Mutating a nanobody against a DUF982 domain-containing protein

The target was a DUF982 domain-containing protein from the Rhizobium/Agrobacterium group. Its site comprised helical surfaces, neighbouring loops and the N-terminus.

Target sequence: MMVIDTTFKPVWPVPVRIKTAAGSSAHVRGPEDALQCMAHSWPTKQGTEFESAWLSCMRMLKRQARCDDAREAFVTAALKANVLVL

Starting nanobody: QVQLVESGGGLVQPGGSLRLSCAASGFTFSDYFMNWYRQVPGQGLEWVTSIFPGGTTYYADSVKGRFTVSRDNPKSTVSLQMNSLKPEDTGVYYCMAMNFDDAFAWHWGQGTQVTVSS

The predicted pose of the binder on its target:
Amino acid sequence: MMVIDTTFKPVWPVPVRIKTAAGSSAHVRGPEDALQCMAHSWPTKQGTEFESAWLSCMRMLKRQARCDDAREAFVTAALKANVLVL
Amino acid sequence: QVQLVESGGGLVQPGGSLRLSCAASGFTFSDYFMNWYRQVPGQGLEWVTSIFPGGTTYYADSVKGRFTVSRDNPKSTVSLQMNSLKPEDTGVYYCMAMNFDDAFAWHWGQGTQVTVSS
């Protein structure tokens, strides 16, 4: 059995806001929030930007990616999917 | 019941090659994001490569140009071709699967040992 550290919950210095259902918005505070949004609030779960954001956030949760890189990838994916709130 | 079974590990000399295979069952394989991780002695778990449902591949810098991941959706398998192996590639290699509906349901195989030693 492999031990996985599930207590690591990094946050970004500045949250990212995205559109959700029914005209609402949500604050995405880090890679955990980002993955939840991509799983449940994304119009299309495909494409290079979606894939890069998912992988970067997943790797950040394993301390194998930089915070800035994961946040940038998520913003890029949110912009491409037209869910980014400026 | 999600099951992942790795095979193909072994002892190989530096510069050699191995091909790992991961046989999957219990889910719609073509919808899943497939990954290879390794546990290197004295270090934590390290991401090696990923292959997305659409076939796009991503590699850790340490393995780019030497490793190639592929998937065969009809056979529900993912493979890792490892060339130009180095002693630092030694470790237990794990197949990991997840879909995009639950980002925290990570499914792991038991692992297969790869040893690169002269």

All structures and binding changes were computed predictions, not measurements. Numbering runs sequentially along each chain, without an antibody scheme. Mutations were always in the binder, and each candidate was compared with the parent sequence, the best design up to that point.

The first candidate was F52→G/Y58→G/F100→Y. In CDR2, F52 had packed against target E51, while Y58 hydrogen-bonded to it and touched target L55. In CDR3, F100 had contacted target K45, F50 and W54. This binder was predicted to greatly underperform the parent sequence. No reliable pose emerged, plausibly because the glycines removed two rings from the interface.

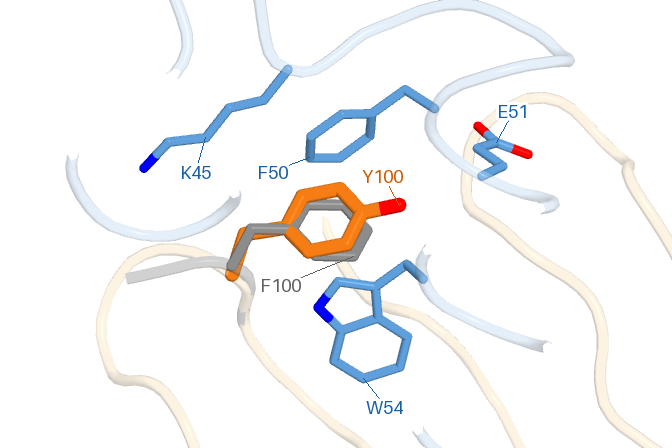
F100→Y near target K45, F50, E51 and W54, with the old side chain gray, the new one orange and target residues blue. Throughout, dashed lines are the polar contacts of just the one model drawn; the text follows the consensus of the predictions, so the two can differ.

F52→H/M98→S/F104→K replaced residues lying against target E51, W54 and the E32/L35/Q36 patch, respectively. Predicted binding was much weaker than the parent's. The model could not place the binder, perhaps because three hydrophobic side chains became polar together.

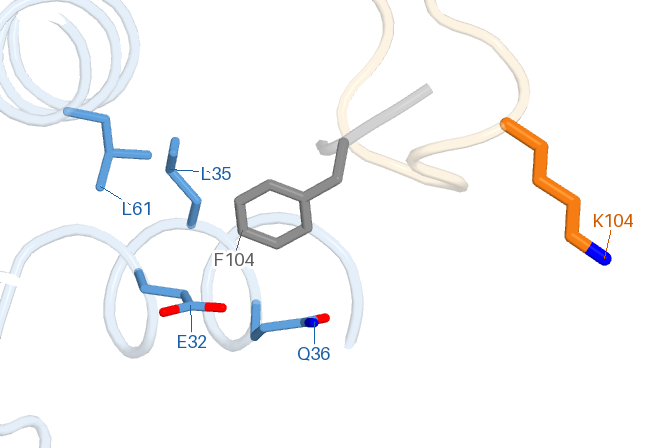
F104→K overlaid on the parent pose, near target E32, L35 and Q36.

F100→V/A103→L changed two CDR3 neighbours of target W54, with A103 also touching target L35. Swapped into the parent, the pair impaired modelled binding. The pose shifted, putting V100 by target W54 and M58 and L103 by target E51 and W54. The reshaped loop may have fitted the original site poorly.

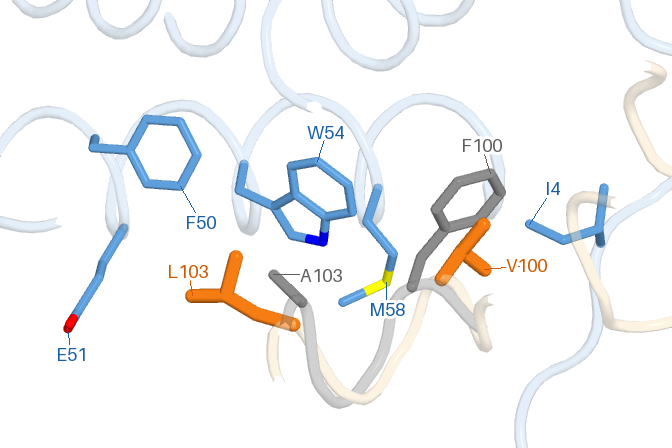
F100→V/A103→L near target E51, W54 and M58, with the parent overlaid on the new pose.

F33→I/F100→M/A103→F involved those positions and CDR1's F33, which had rested on target W54 and M58. Judged against the parent, it diminished predicted binding. I33 and M100 kept only target W54. F103 spread onto target E32 and Q36, while binder F104 lost Q36 and binder M98 moved from W54 to M58, suggesting crowding.

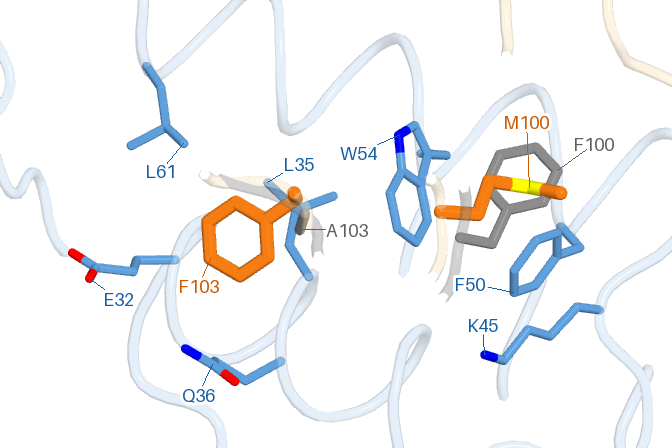
A103→F/F100→M near target L35, Q36, F50 and W54.

S50→R/F100→I/F104→V altered a CDR2 serine that grazed target L55, plus the CDR3 rings on target W54 and L35. The calculation placed it far below the parent. There was no dependable pose, and no single mutation could be blamed.

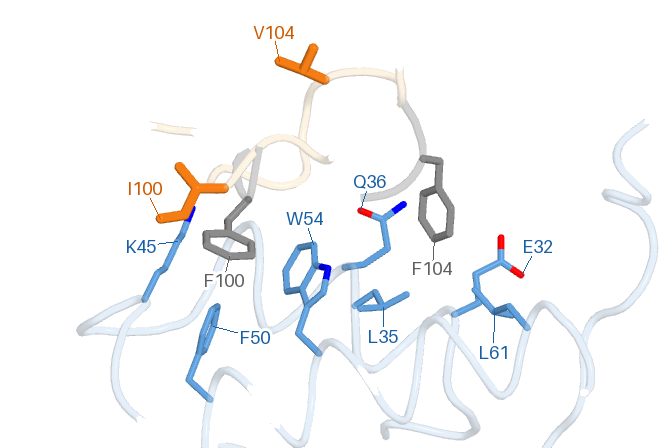
F100→I/F104→V overlaid on the parent pose, near target L35, F50 and W54.

F104→R alone replaced the ring against target E32, L35 and Q36. This binder was expected to underperform the parent. It docked differently, with R104 salt-bridging target E51, so the new charge pair apparently did not compensate for the original packing.

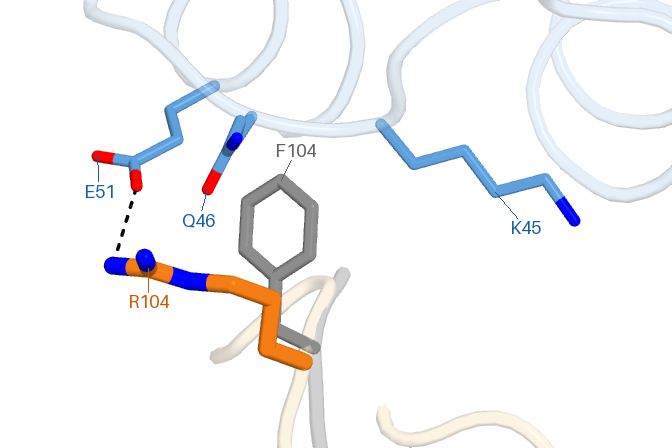
F104→R near target K45, Q46 and E51, with the parent overlaid on the new pose.

F100→Y/D101→T changed both CDR3 partners of target K45: F100 had formed a backbone hydrogen bond with it, and D101 a salt bridge. The prediction was for weaker binding. Y100 still packed on target K45, F50 and W54, but T101 merely brushed target H40. Losing both polar links was the likely cost.

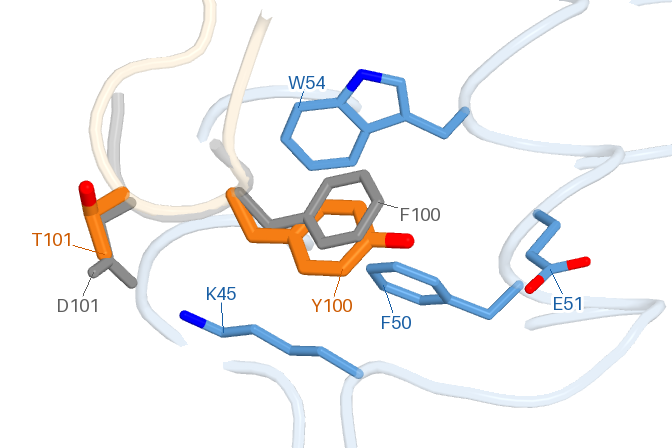
F100→Y/D101→T near target K45, F50 and W54.

Y58→T removed the CDR2 ring that met target E51 and L55. In the parent background, it severely impaired predicted binding. No convincing pose remained. Threonine has a hydroxyl too, but was probably too short to reach the glutamate or cover the leucine.

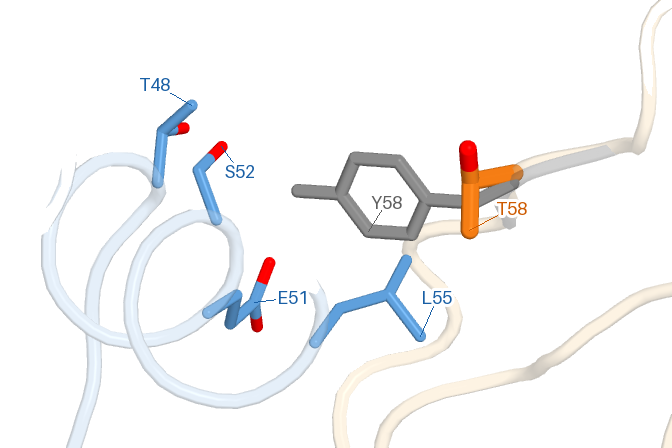
Y58→T overlaid on the parent pose, near target E51 and L55.

F100→L replaced the ring packed on target F50 and W54. Compared with the parent, it conferred improved predicted binding and was carried forward. L100 lost target F50 but kept W54 and the backbone hydrogen bond to K45. Binder F52 gained target W54 and binder M98 gained target M58, suggesting that the smaller side chain let its neighbours settle closer.

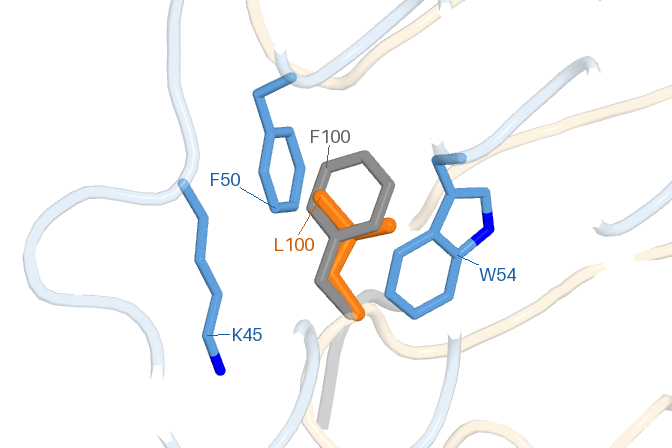
F100→L near target K45, F50 and W54.

D101→R reversed the charge of the CDR3 residue paired with target K45. The model ranked it far below the new parent. It yielded no trustworthy pose, consistent with attraction to the lysine becoming repulsion.

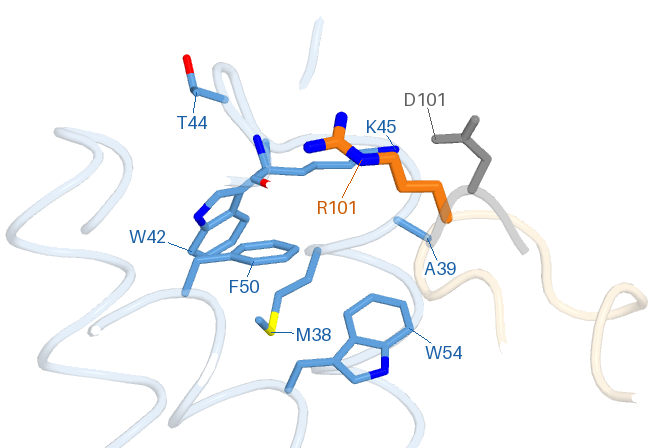
D101→R overlaid on the parent pose, near target T44, K45 and W54.

F52→Y/Y58→G/A103→Y changed both CDR2 rings around target E51 and the alanine against target L35, Q36 and W54. This binder was predicted to fall far short of the parent. Its placement was unresolved. Losing Y58 could have sufficed, given the threonine result.

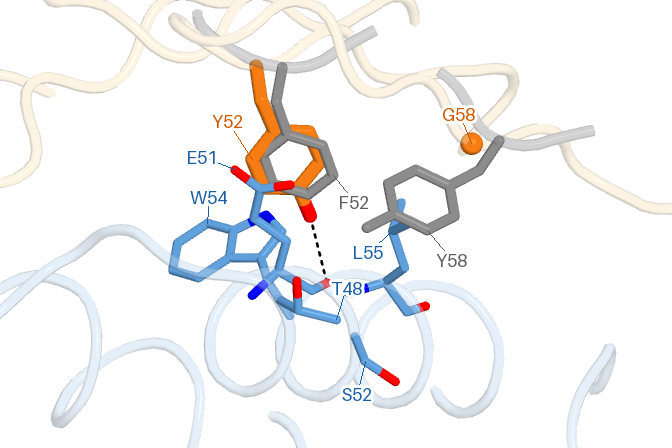
F52→Y/Y58→G near target E51, W54 and L55.

N99→S/A103→P/F104→R lay within CDR3, where N99 had grazed target W54, A103 had touched target L35, Q36 and W54, and F104 had met target E32 and Q36. Predicted binding improved, making this the parent sequence. S99 remained peripheral, P103 added target A39, R104 retained only target Q36, and binder L100 packed against target K45. Proline may have stiffened the loop while filling a shallow patch, although its contribution was not isolated. Arginine, unfavorable alone earlier, was accommodated in this context.

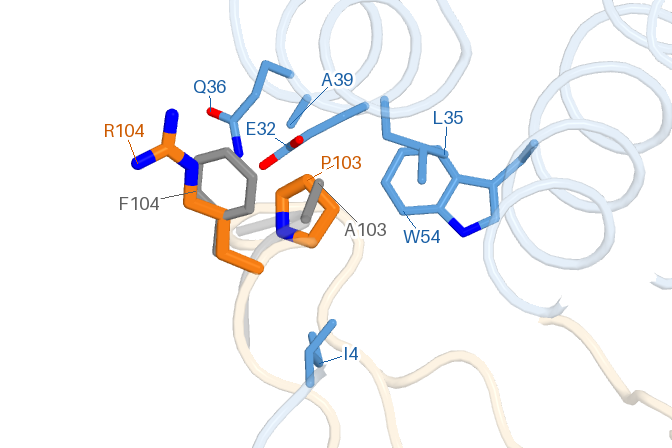
A103→P/F104→R near target L35, Q36, A39 and W54.

Y58→W/M98→F enlarged the CDR2 residue on target E51 and L55 and the CDR3 residue on target W54 and M58. Introduced into the parent, the pair sharply reduced computed binding. No pose was credible. Lost hydroxyl bonding or excess bulk could each have contributed.

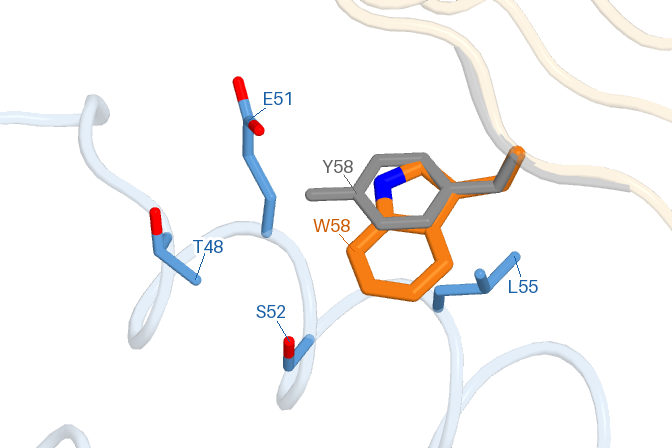
Y58→W overlaid on the parent pose, near target E51 and L55.

S99→V/L100→I changed a CDR3 serine at the edge of target W54 and the leucine contacting target K45 and W54. Relative to the parent, predicted binding was greatly diminished. In an altered pose, V99 had no stable partner and I100 lay on target W54, L55 and M58. Two side chains branching next to the backbone may have distorted the loop.

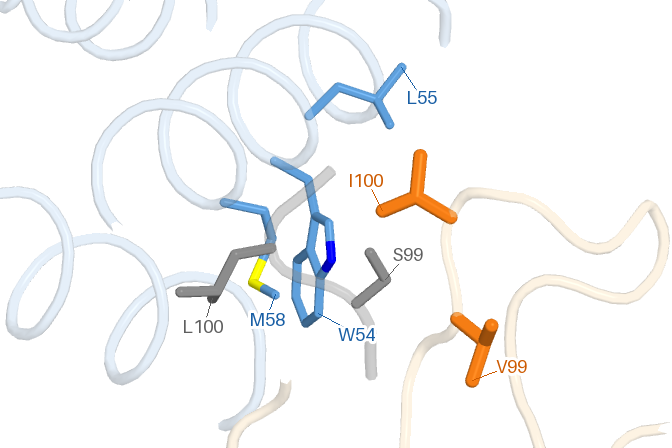
S99→V/L100→I near target W54, L55 and M58, with the parent overlaid on the new pose.

Y58→P/P103→R replaced the CDR2 partner of target E51 and L55 and the CDR3 proline against target L35, Q36, A39 and W54. Modelling put it far below the parent. No clear pose formed. Proline could not supply tyrosine's hydrogen bond, and arginine was probably too long for the shallow patch.

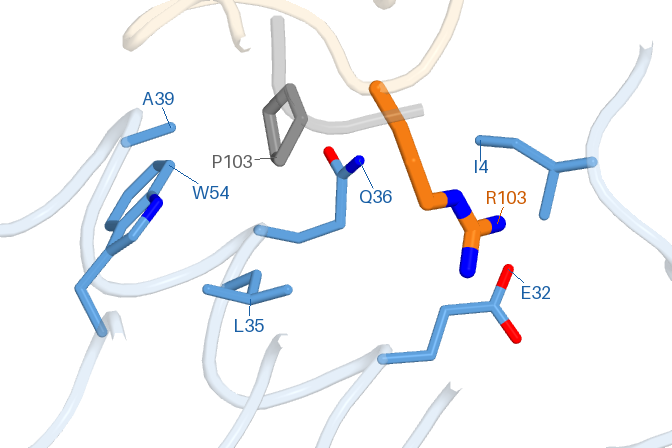
P103→R overlaid on the parent pose, near target L35, Q36, A39 and W54.

L100→I alone exchanged the residue on target K45 and W54 for its isomer. This binder was predicted to perform far worse than the parent. The pose changed, leaving I100 on target M58 and K62 without the K45 hydrogen bond. With size unchanged, branching beside the backbone was the likely problem.

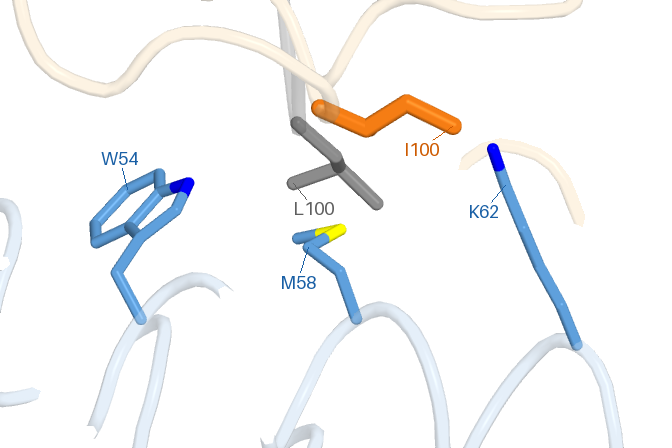
L100→I near target W54, M58 and K62, with the parent overlaid on the new pose.

F33→I alone replaced the CDR1 ring on target W54 and M58. Predicted binding was essentially unchanged, and the parent was retained. I33 kept only target W54, while binder L100 gained target F50. A nonaromatic hydrophobic residue apparently sufficed here.

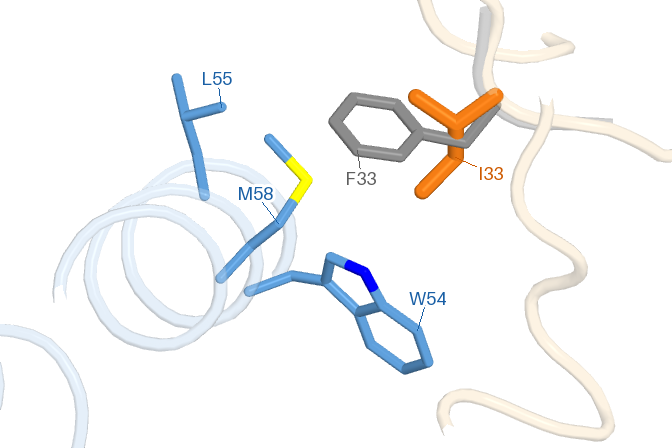
F33→I near target W54, L55 and M58.

F52→I/R104→Y changed the CDR2 ring on target E51 and W54 and the CDR3 arginine on target Q36. Placed in the parent, the pair strongly impaired expected binding. The binder reoriented, with I52 on target E32 and Y104 touching target Q46 and hydrogen-bonding to E51. Losing the flat F52 ring may have unsettled the original arrangement.

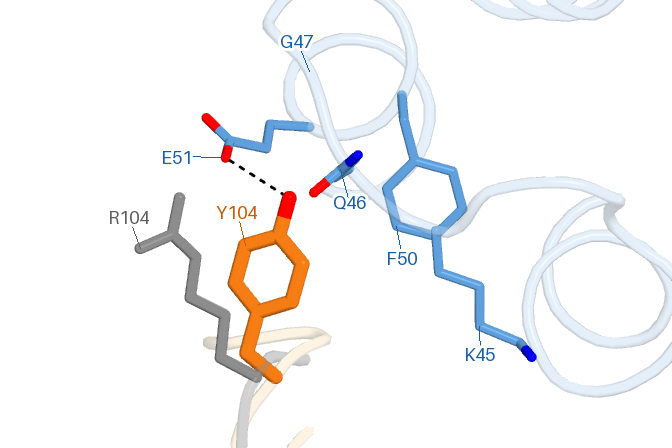
R104→Y near target Q46 and E51, with the parent overlaid on the new pose.

A105→L/W106→E altered the end of CDR3, where A105 had no consistent target contact and W106 packed on target M58, L61 and K62. Judged against the parent, it improved predicted binding and was kept. L105 still had no steady partner, but E106 salt-bridged target K62. In the framework, Y37 gained packing on target K62 and W47 on target Q64, while binder L100 stopped packing on target K45. The charge pair was a plausible cause, although the mutations were not separated.

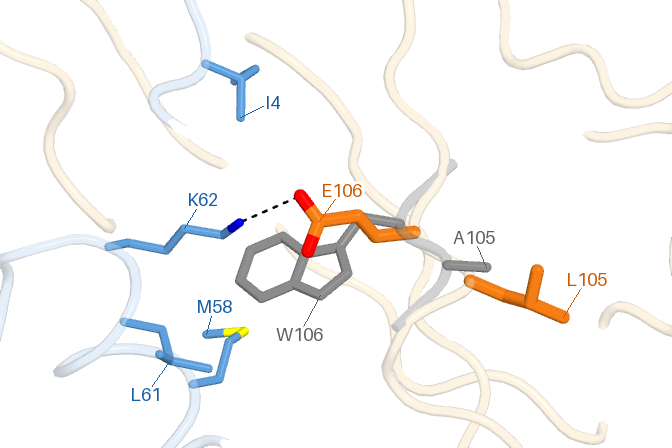
A105→L/W106→E near target M58, L61 and K62.

This was the best design overall, carrying N99→S/F100→L/A103→P/F104→R/A105→L/W106→E. It was predicted to bind far better than the start, with a confidently modelled interface.

Final nanobody: QVQLVESGGGLVQPGGSLRLSCAASGFTFSDYFMNWYRQVPGQGLEWVTSIFPGGTTYYADSVKGRFTVSRDNPKSTVSLQMNSLKPEDTGVYYCMAMSLDDPRLEHWGQGTQVTVSS

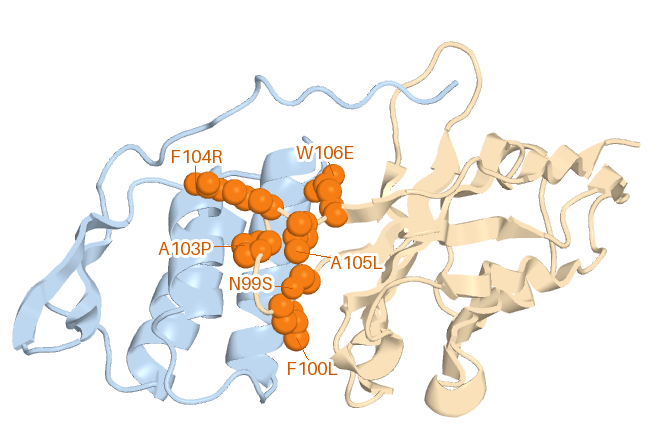
The final complex, with the target pale blue, the binder pale orange and the mutated side chains as orange spheres.

The predictions favored a hydrophobic center over target W54, L55 and M58, supplied by binder F33, W47, F52, M96, M98 and L100, with polar contacts around it. Binder Y58 and T56 hydrogen-bonded to target E51, while acidic D101 and E106 paired with target K45 and K62. Leucine was the favored residue tried at binder position 100, and compact proline at 103 suited the target's L35/Q36/A39 patch. Framework L45, Y94 and W108 covered the target's N-terminus, though they were never varied.

The predictions argued against replacing binder Y58, placing isoleucine at 100 or putting a positive charge at 101. Replacing F52 or M98, or putting bulky residues at 103, also fared poorly, but only ever in combinations. Position 33 tolerated isoleucine, and arginine at 104 depended on its context.